# Redesigning a minibinder for a Helicobacter bilis laccase domain protein

The target is a laccase domain-containing protein from Helicobacter bilis, or possibly one domain of it.

Target sequence: MSMVADCNPILVYAKSQNVFAVLHAGRLGVCSKILTHALMLFMRDYGVKTQDICIFIGASIRKCCYKIDKNLALKLIQEFGEKYVICENNSYKFDMIGLLCDEIESFDISLSQVEIYPNCSCCDESYFSYRKENVTGRFGLFANLCD

Starting 72-residue minibinder: DSEIIVIVYEDYFIAIAKNLPEPLQVVFKDGKFVYLYNGKEISKEEFLEIIKKEGKLIYEDDEAKVYQYKAN

The predicted pose of the binder on its target:
Amino acid sequence: MSMVADCNPILVYAKSQNVFAVLHAGRLGVCSKILTHALMLFMRDYGVKTQDICIFIGASIRKCCYKIDKNLALKLIQEFGEKYVICENNSYKFDMIGLLCDEIESFDISLSQVEIYPNCSCCDESYFSYRKENVTGRFGLFANLCD
Amino acid sequence: DSEIIVIVYEDYFIAIAKNLPEPLQVVFKDGKFVYLYNGKEISKEEFLEIIKKEGKLIYEDDEAKVYQYKAN
């Protein structure tokens, strides 16, 4: 499988400060902790408190489908540990969502503050999908552009 | 005042918005980002090009470039 960058669209939102961040985090961005960069900017530059943060992770390739080669798997294991690399039938898969969730919790942000869009190609339908409408209505930047 | 700060790294970017900037808008719906310019859908790449053309480069080092886009 070629090393095509697969993107996790991530929205970080703090309504109390009217600040949001738009992230496109593929494997390289996830592994380089783009989300940590955004969270640090929120707290340092905008005075955002962790309990005021909402995080929304959009549609992306998930661990059931995201194959990686053995060399990459070994590098990820060495850097992040075995938790995020799934070995099945002589193939390796990478759990980017798991890494992102653990990263979020390291900031003392509860996963109850996180909504993850189910991916129809990779994930079972889940309760996460029914929260999407509330997210759309909360960001003062969004005009209703669907005439 | 409304503004967008875009931090461009080699392999990704972070866009932080405070208050409601115009004419650029970003909508997060059904798990996807939709970028708009004057109400018309544009690509992520077009969004970045508008930021680079119409924004102000306010910081640069060997890791990142930071652009500021302010509404009038």

The binder's second strand pairs with a target strand, forming backbone hydrogen bonds from binder A15 and A17 to target V22 and F20. On one side, binder I14 and I16 meet a hydrophobic surface that includes target L23, I34, L41 and Y46. On the other, binder strands 3 and 4 cover target P9, L11, V22, H24 and F56.

All structures and effects on binding here come from predicting and scoring complexes, not from measurement. Each variant is built on the current lead, the best design so far, and compared with it.

## K44→R

K44→R, in the binder's first helix, leaves the score essentially unchanged. Arginine rests against target H24 as lysine does and adds a hydrogen bond, but binder Y35 loses its packing against that histidine. The gain and loss may cancel, and lysine stays.

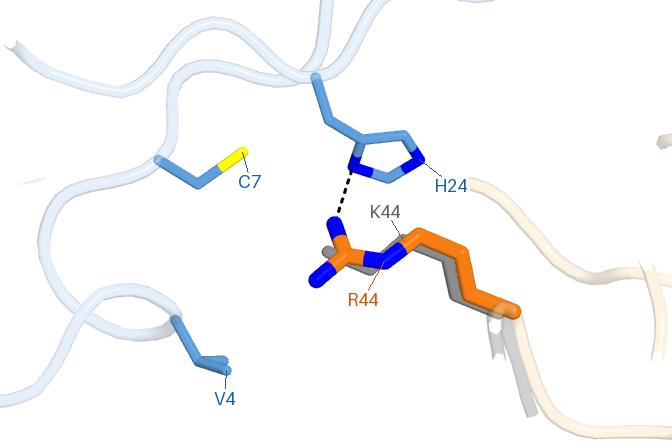
Binder K44→R beside target V4, C7 and H24, with the old side chain gray, the new one orange and target residues blue. Here and below, any dashes link polar atoms that lie close in one sampled model; the text counts only contacts that most of the models share.

## Y35→R

Y35→R is expected to reduce affinity. The strand 4 tyrosine both touches and hydrogen-bonds to target H24, whereas the arginine variant cannot be placed reliably. A flexible, charged chain may be a poor substitute for a ring that does both jobs.

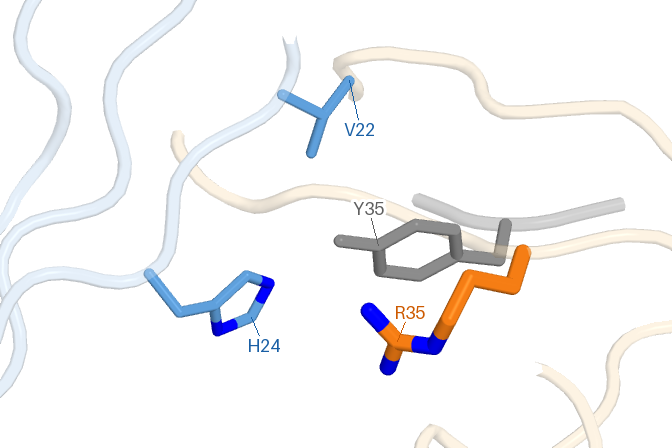
Binder Y35→R with target V22 and H24.

## I5→L and V27→L

Together, I5→L and V27→L make little difference to the score and are not kept. Either residue at binder position 5 only grazes target Y46. Binder L27 gains a contact with target G140, with no evident net benefit.

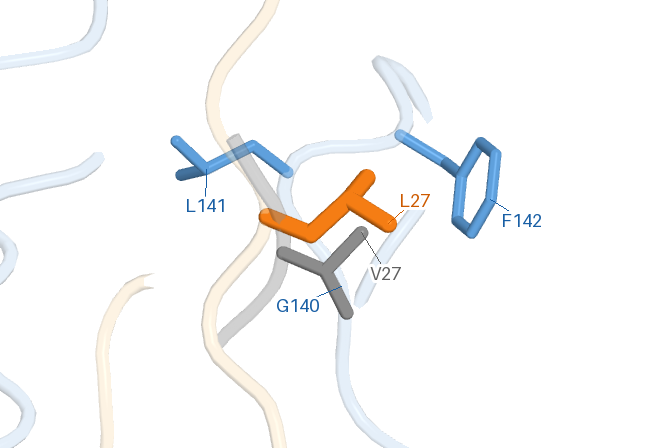
Binder V27→L near target G140, L141 and F142.

## V26→R and K44→T

With V26→R and K44→T, the modelled interface deteriorates. In the current lead, binder V26 sits against target V22 and binder K44 against target H24; the variant has no dependable pose. Charge on a hydrophobic patch or lost reach at position 44 could be responsible.

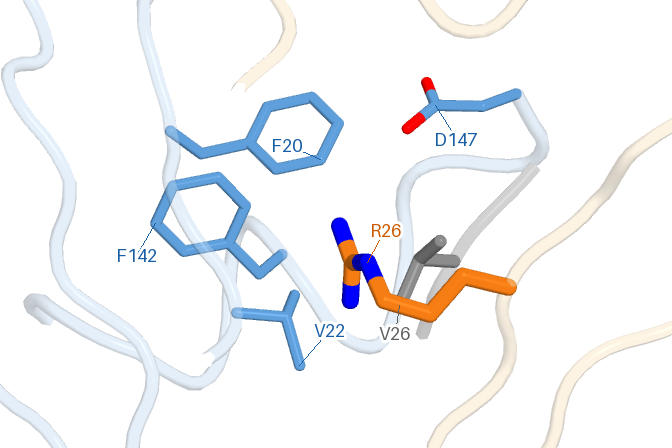
Binder V26→R among target F20, V22, F142 and D147.

## I14→K and K44→M

The variant combining I14→K and K44→M is inferior by the score, and its placement is uncertain. Binder I14 normally nestles against target L23 and I34, where burying a charge would probably be costly. The methionine's share of the effect cannot be separated.

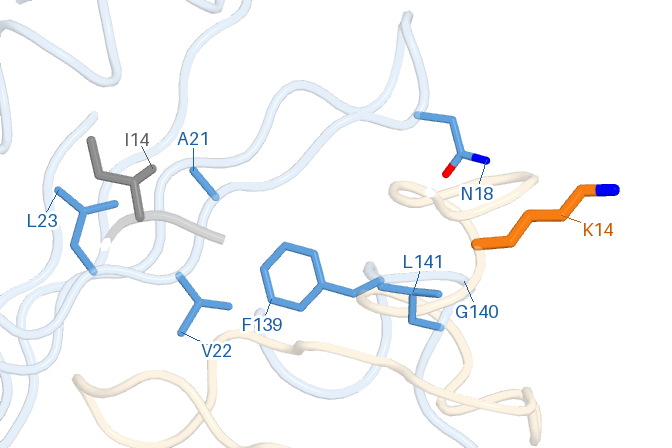
Binder I14→K, laid onto the earlier design's pose, near target A21, V22 and L23.

## P21→K

P21→K is expected to enhance affinity greatly, and this variant becomes the current lead. Neither residue at this loop position makes a steady target contact. The pose shifts, however: binder K18 gains a hydrogen bond to the backbone of target Q17, and binder V26 reaches target F20. Removing proline's backbone constraint may let the neighbouring strands settle better.

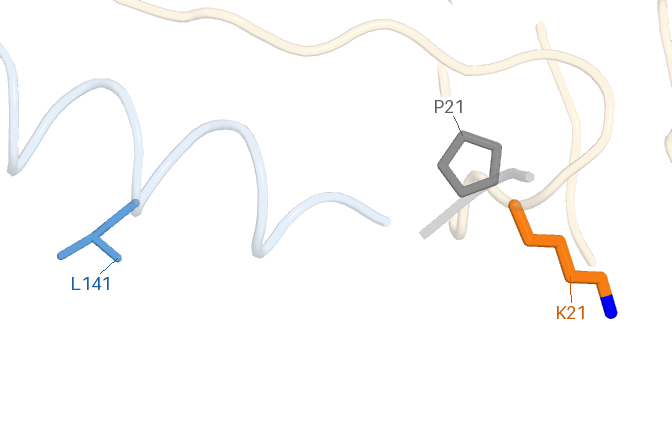
Binder P21→K with target L141.

## K18→L

The modelled interface deteriorates with K18→L. The strand 2 lysine hydrogen-bonds to the backbone of target Q17 and lies against target V19. Leucine's side chain cannot make that bond and only brushes the area, which may outweigh a contact gained between binder F28 and target G58.

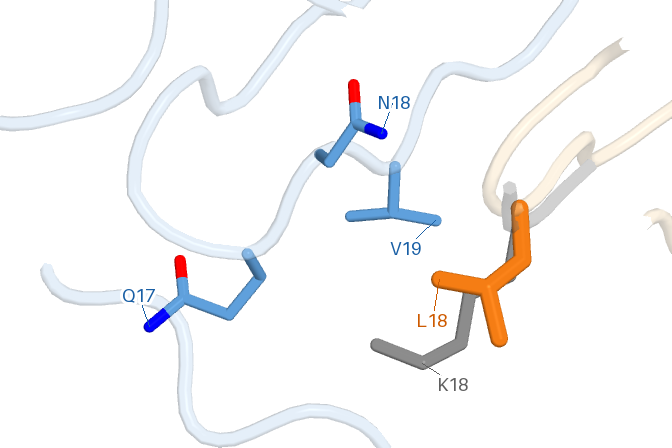
Binder K18→L beside target Q17, N18 and V19.

## Y12→G

Y12→G lowers predicted affinity. This loop tyrosine hydrogen-bonds to target S32 and leans on target I34, while glycine merely skims target H24. Binder Y9 and D11 pick up contacts, but the backbone bond from binder N19 to target N18 disappears, as does binder V26's contact with target F20. The ring may help position the whole binder.

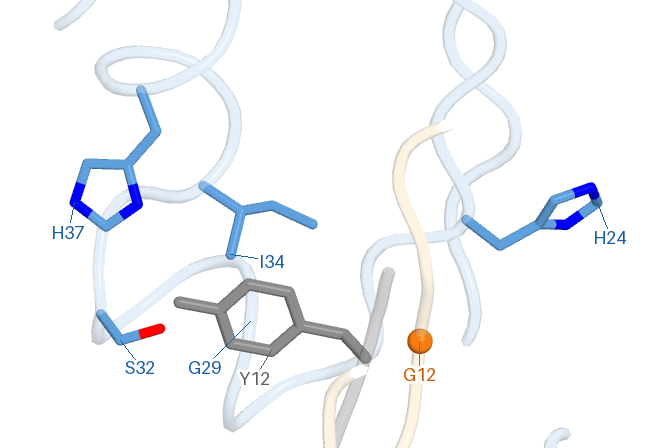
Binder Y12→G with target H24, G29, S32, I34 and H37.

## D11→M and F33→T

Combining D11→M with F33→T gives a far inferior score and no trustworthy pose. Binder D11 hardly reaches target L28, whereas binder F33 spans target P9, I10, L11, V22 and H24. Trading that ring for a small polar group is the likelier cause, though neither substitution is tested alone.

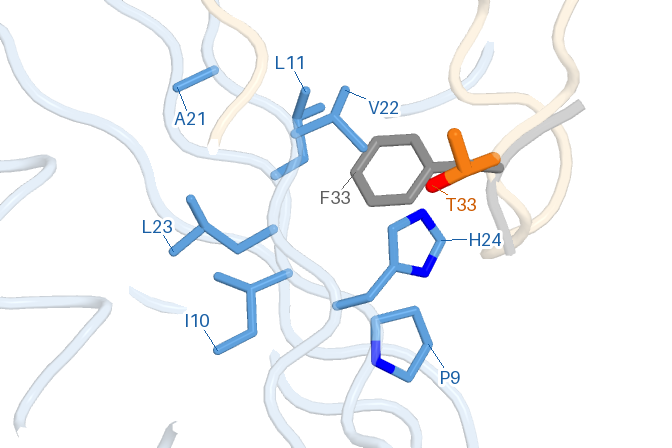
Binder F33→T among target P9, I10, L11, V22 and H24.

## F28→L

Affinity is expected to fall with F28→L. From strand 3, phenylalanine reaches target L11, F56 and F139; leucine retains only F56, and binder V26 loses touch with target F20. Hydrophobicity alone seems insufficient here without the ring's breadth.

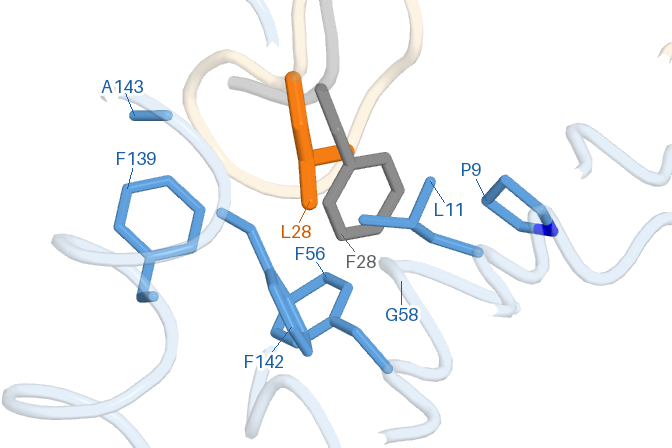
Binder F28→L near target L11, F56 and F139.

## Y9→L and D30→E

The loop substitutions Y9→L and D30→E are jointly inferior by the score. Binder position 9 loses its faint touch on target H37, and position 30 trades packing on target T136 for glancing contacts with target Y117 and F139. Binder Y35 gains target V22 while binder V26 loses target F20. These contacts single out no clear cause.

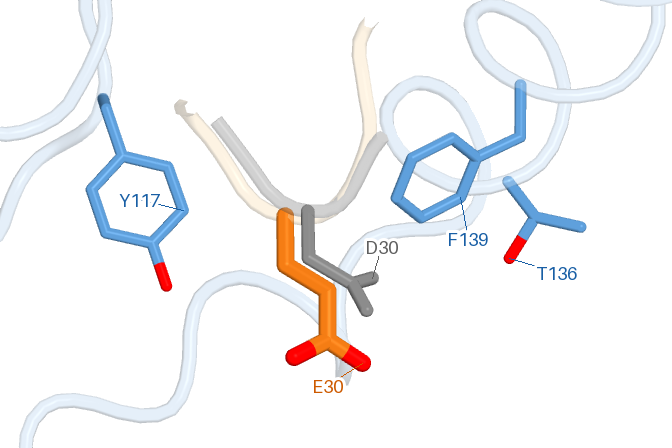
Binder D30→E with target Y117, T136 and F139.

## V66→T

The modelled interface improves with V66→T, which joins P21→K in the current lead. Neither valine nor threonine at this strand 6 position touches the target consistently, so the contacts do not explain the gain.

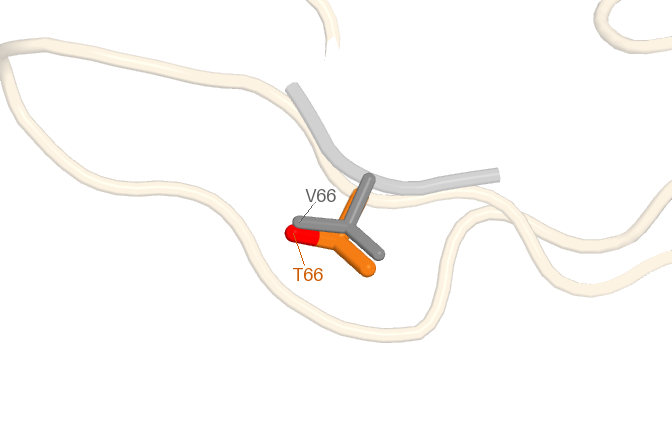
Binder V66→T, with no target residue close enough to draw.

## K44→A

K44→A is expected to reduce affinity sharply. Alanine gives up the contact with target H24 and only grazes target V4. Binder I14 also loses target L23, although binder Y12, I16 and Y35 gain contacts. Since arginine is tolerated here, a long, perhaps positively charged, side chain appears to matter.

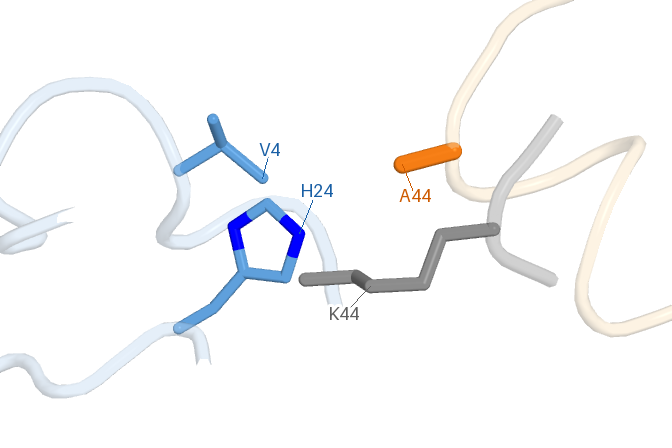
Binder K44→A beside target V4 and H24.

## K18→L in the T66 background

Made on the updated lead, K18→L is far inferior by the score. Here lysine bonds to the backbone of target Q17 and rests against target Y46, while leucine scarcely meets target Q17 and N18. Lost reach and hydrogen bonding are again plausible reasons.

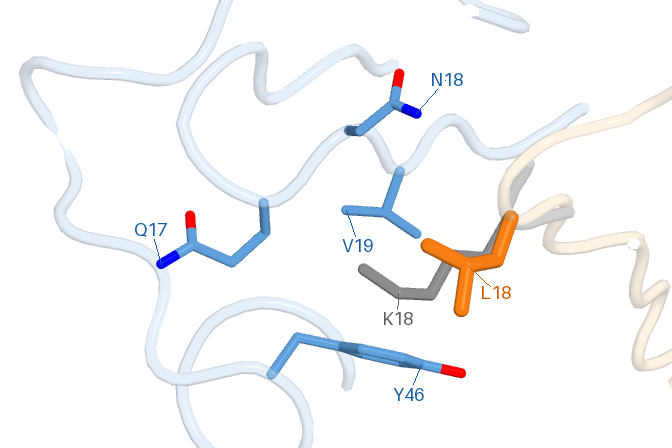
Binder K18→L with target Q17, N18, V19 and Y46.

## N19→G and F33→I

The pair N19→G and F33→I is superior by the score, and both enter the current lead. Glycine gives up the hydrogen bonds to target N18. Isoleucine holds target P9, V22 and H24 but releases I10 and L11, and binder K18 loses its bond to target Q17.

In exchange, binder Y12, I14 and L20 gain contacts with target G29, A38 and C146, respectively. A more flexible loop and a smaller hydrophobic group may allow a better overall fit, but neither substitution can be credited alone.

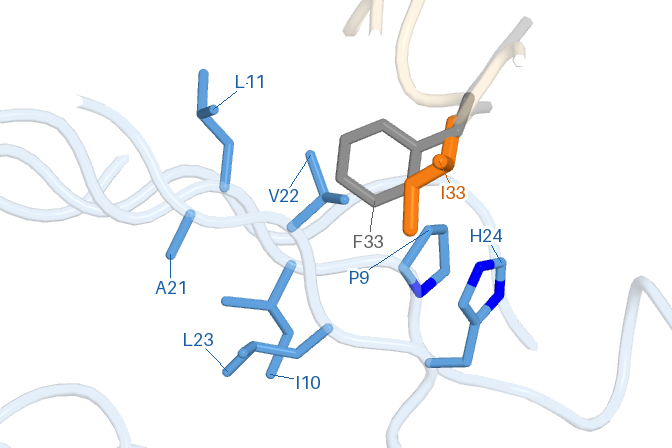
Binder F33→I among target P9, I10, L11, V22 and H24.

## I33→Q

With I33→Q, the modelled interface deteriorates severely. Isoleucine covers target P9, V22 and H24, whereas the glutamine variant finds no reliable pose. Like the earlier threonine variant, this suggests that the largely hydrophobic patch is ill suited to a polar side chain.

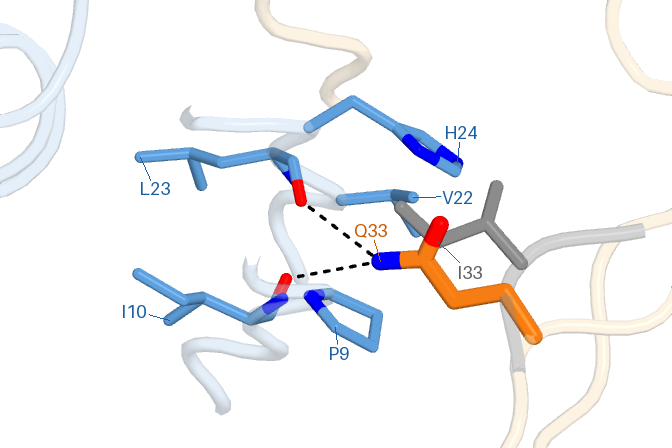
Binder I33→Q near target P9, V22 and H24.

## The final design

The best design carries N19→G, P21→K, F33→I and V66→T. It is far superior to the start by the score, and its interface is predicted with confidence.

Final sequence: DSEIIVIVYEDYFIAIAKGLKEPLQVVFKDGKIVYLYNGKEISKEEFLEIIKKEGKLIYEDDEAKTYQYKAN

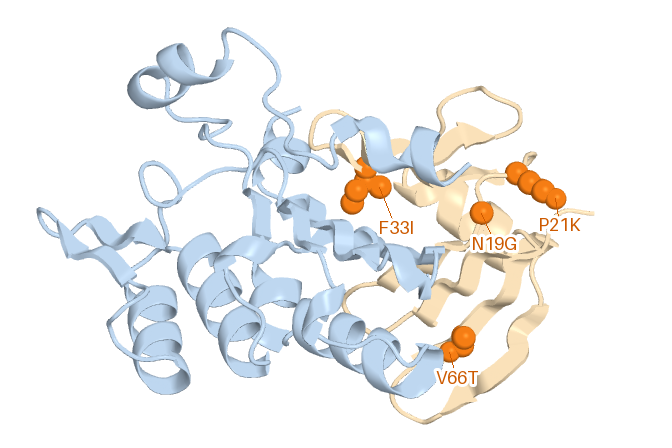
The final complex, with the target pale blue, the binder pale orange and side chains that differ from the start as orange spheres.

## What this target wants

The predictions favor a strand paired with target F20 and V22 through binder A17 and A15, flanked by hydrophobic side chains. Binder I14 and I16 face the target's helices, while V26, F28 and I33 cover its sheet. Binder position 28 does better with an aromatic ring than with leucine, and position 33 accepts phenylalanine or isoleucine.

Around that core, the models prefer tyrosines that both pack and hydrogen-bond at binder positions 12 and 35, and lysine or arginine at 44 to reach target H24. They also reward binder K21 and T66, which make no steady target contact.

The predictions argue against polar residues at binder position 33, leucine at 18, and stripping the side chain from 12 or 44. Positive charge at 14 or 26 also looks unfavorable, though that evidence comes only from paired substitutions.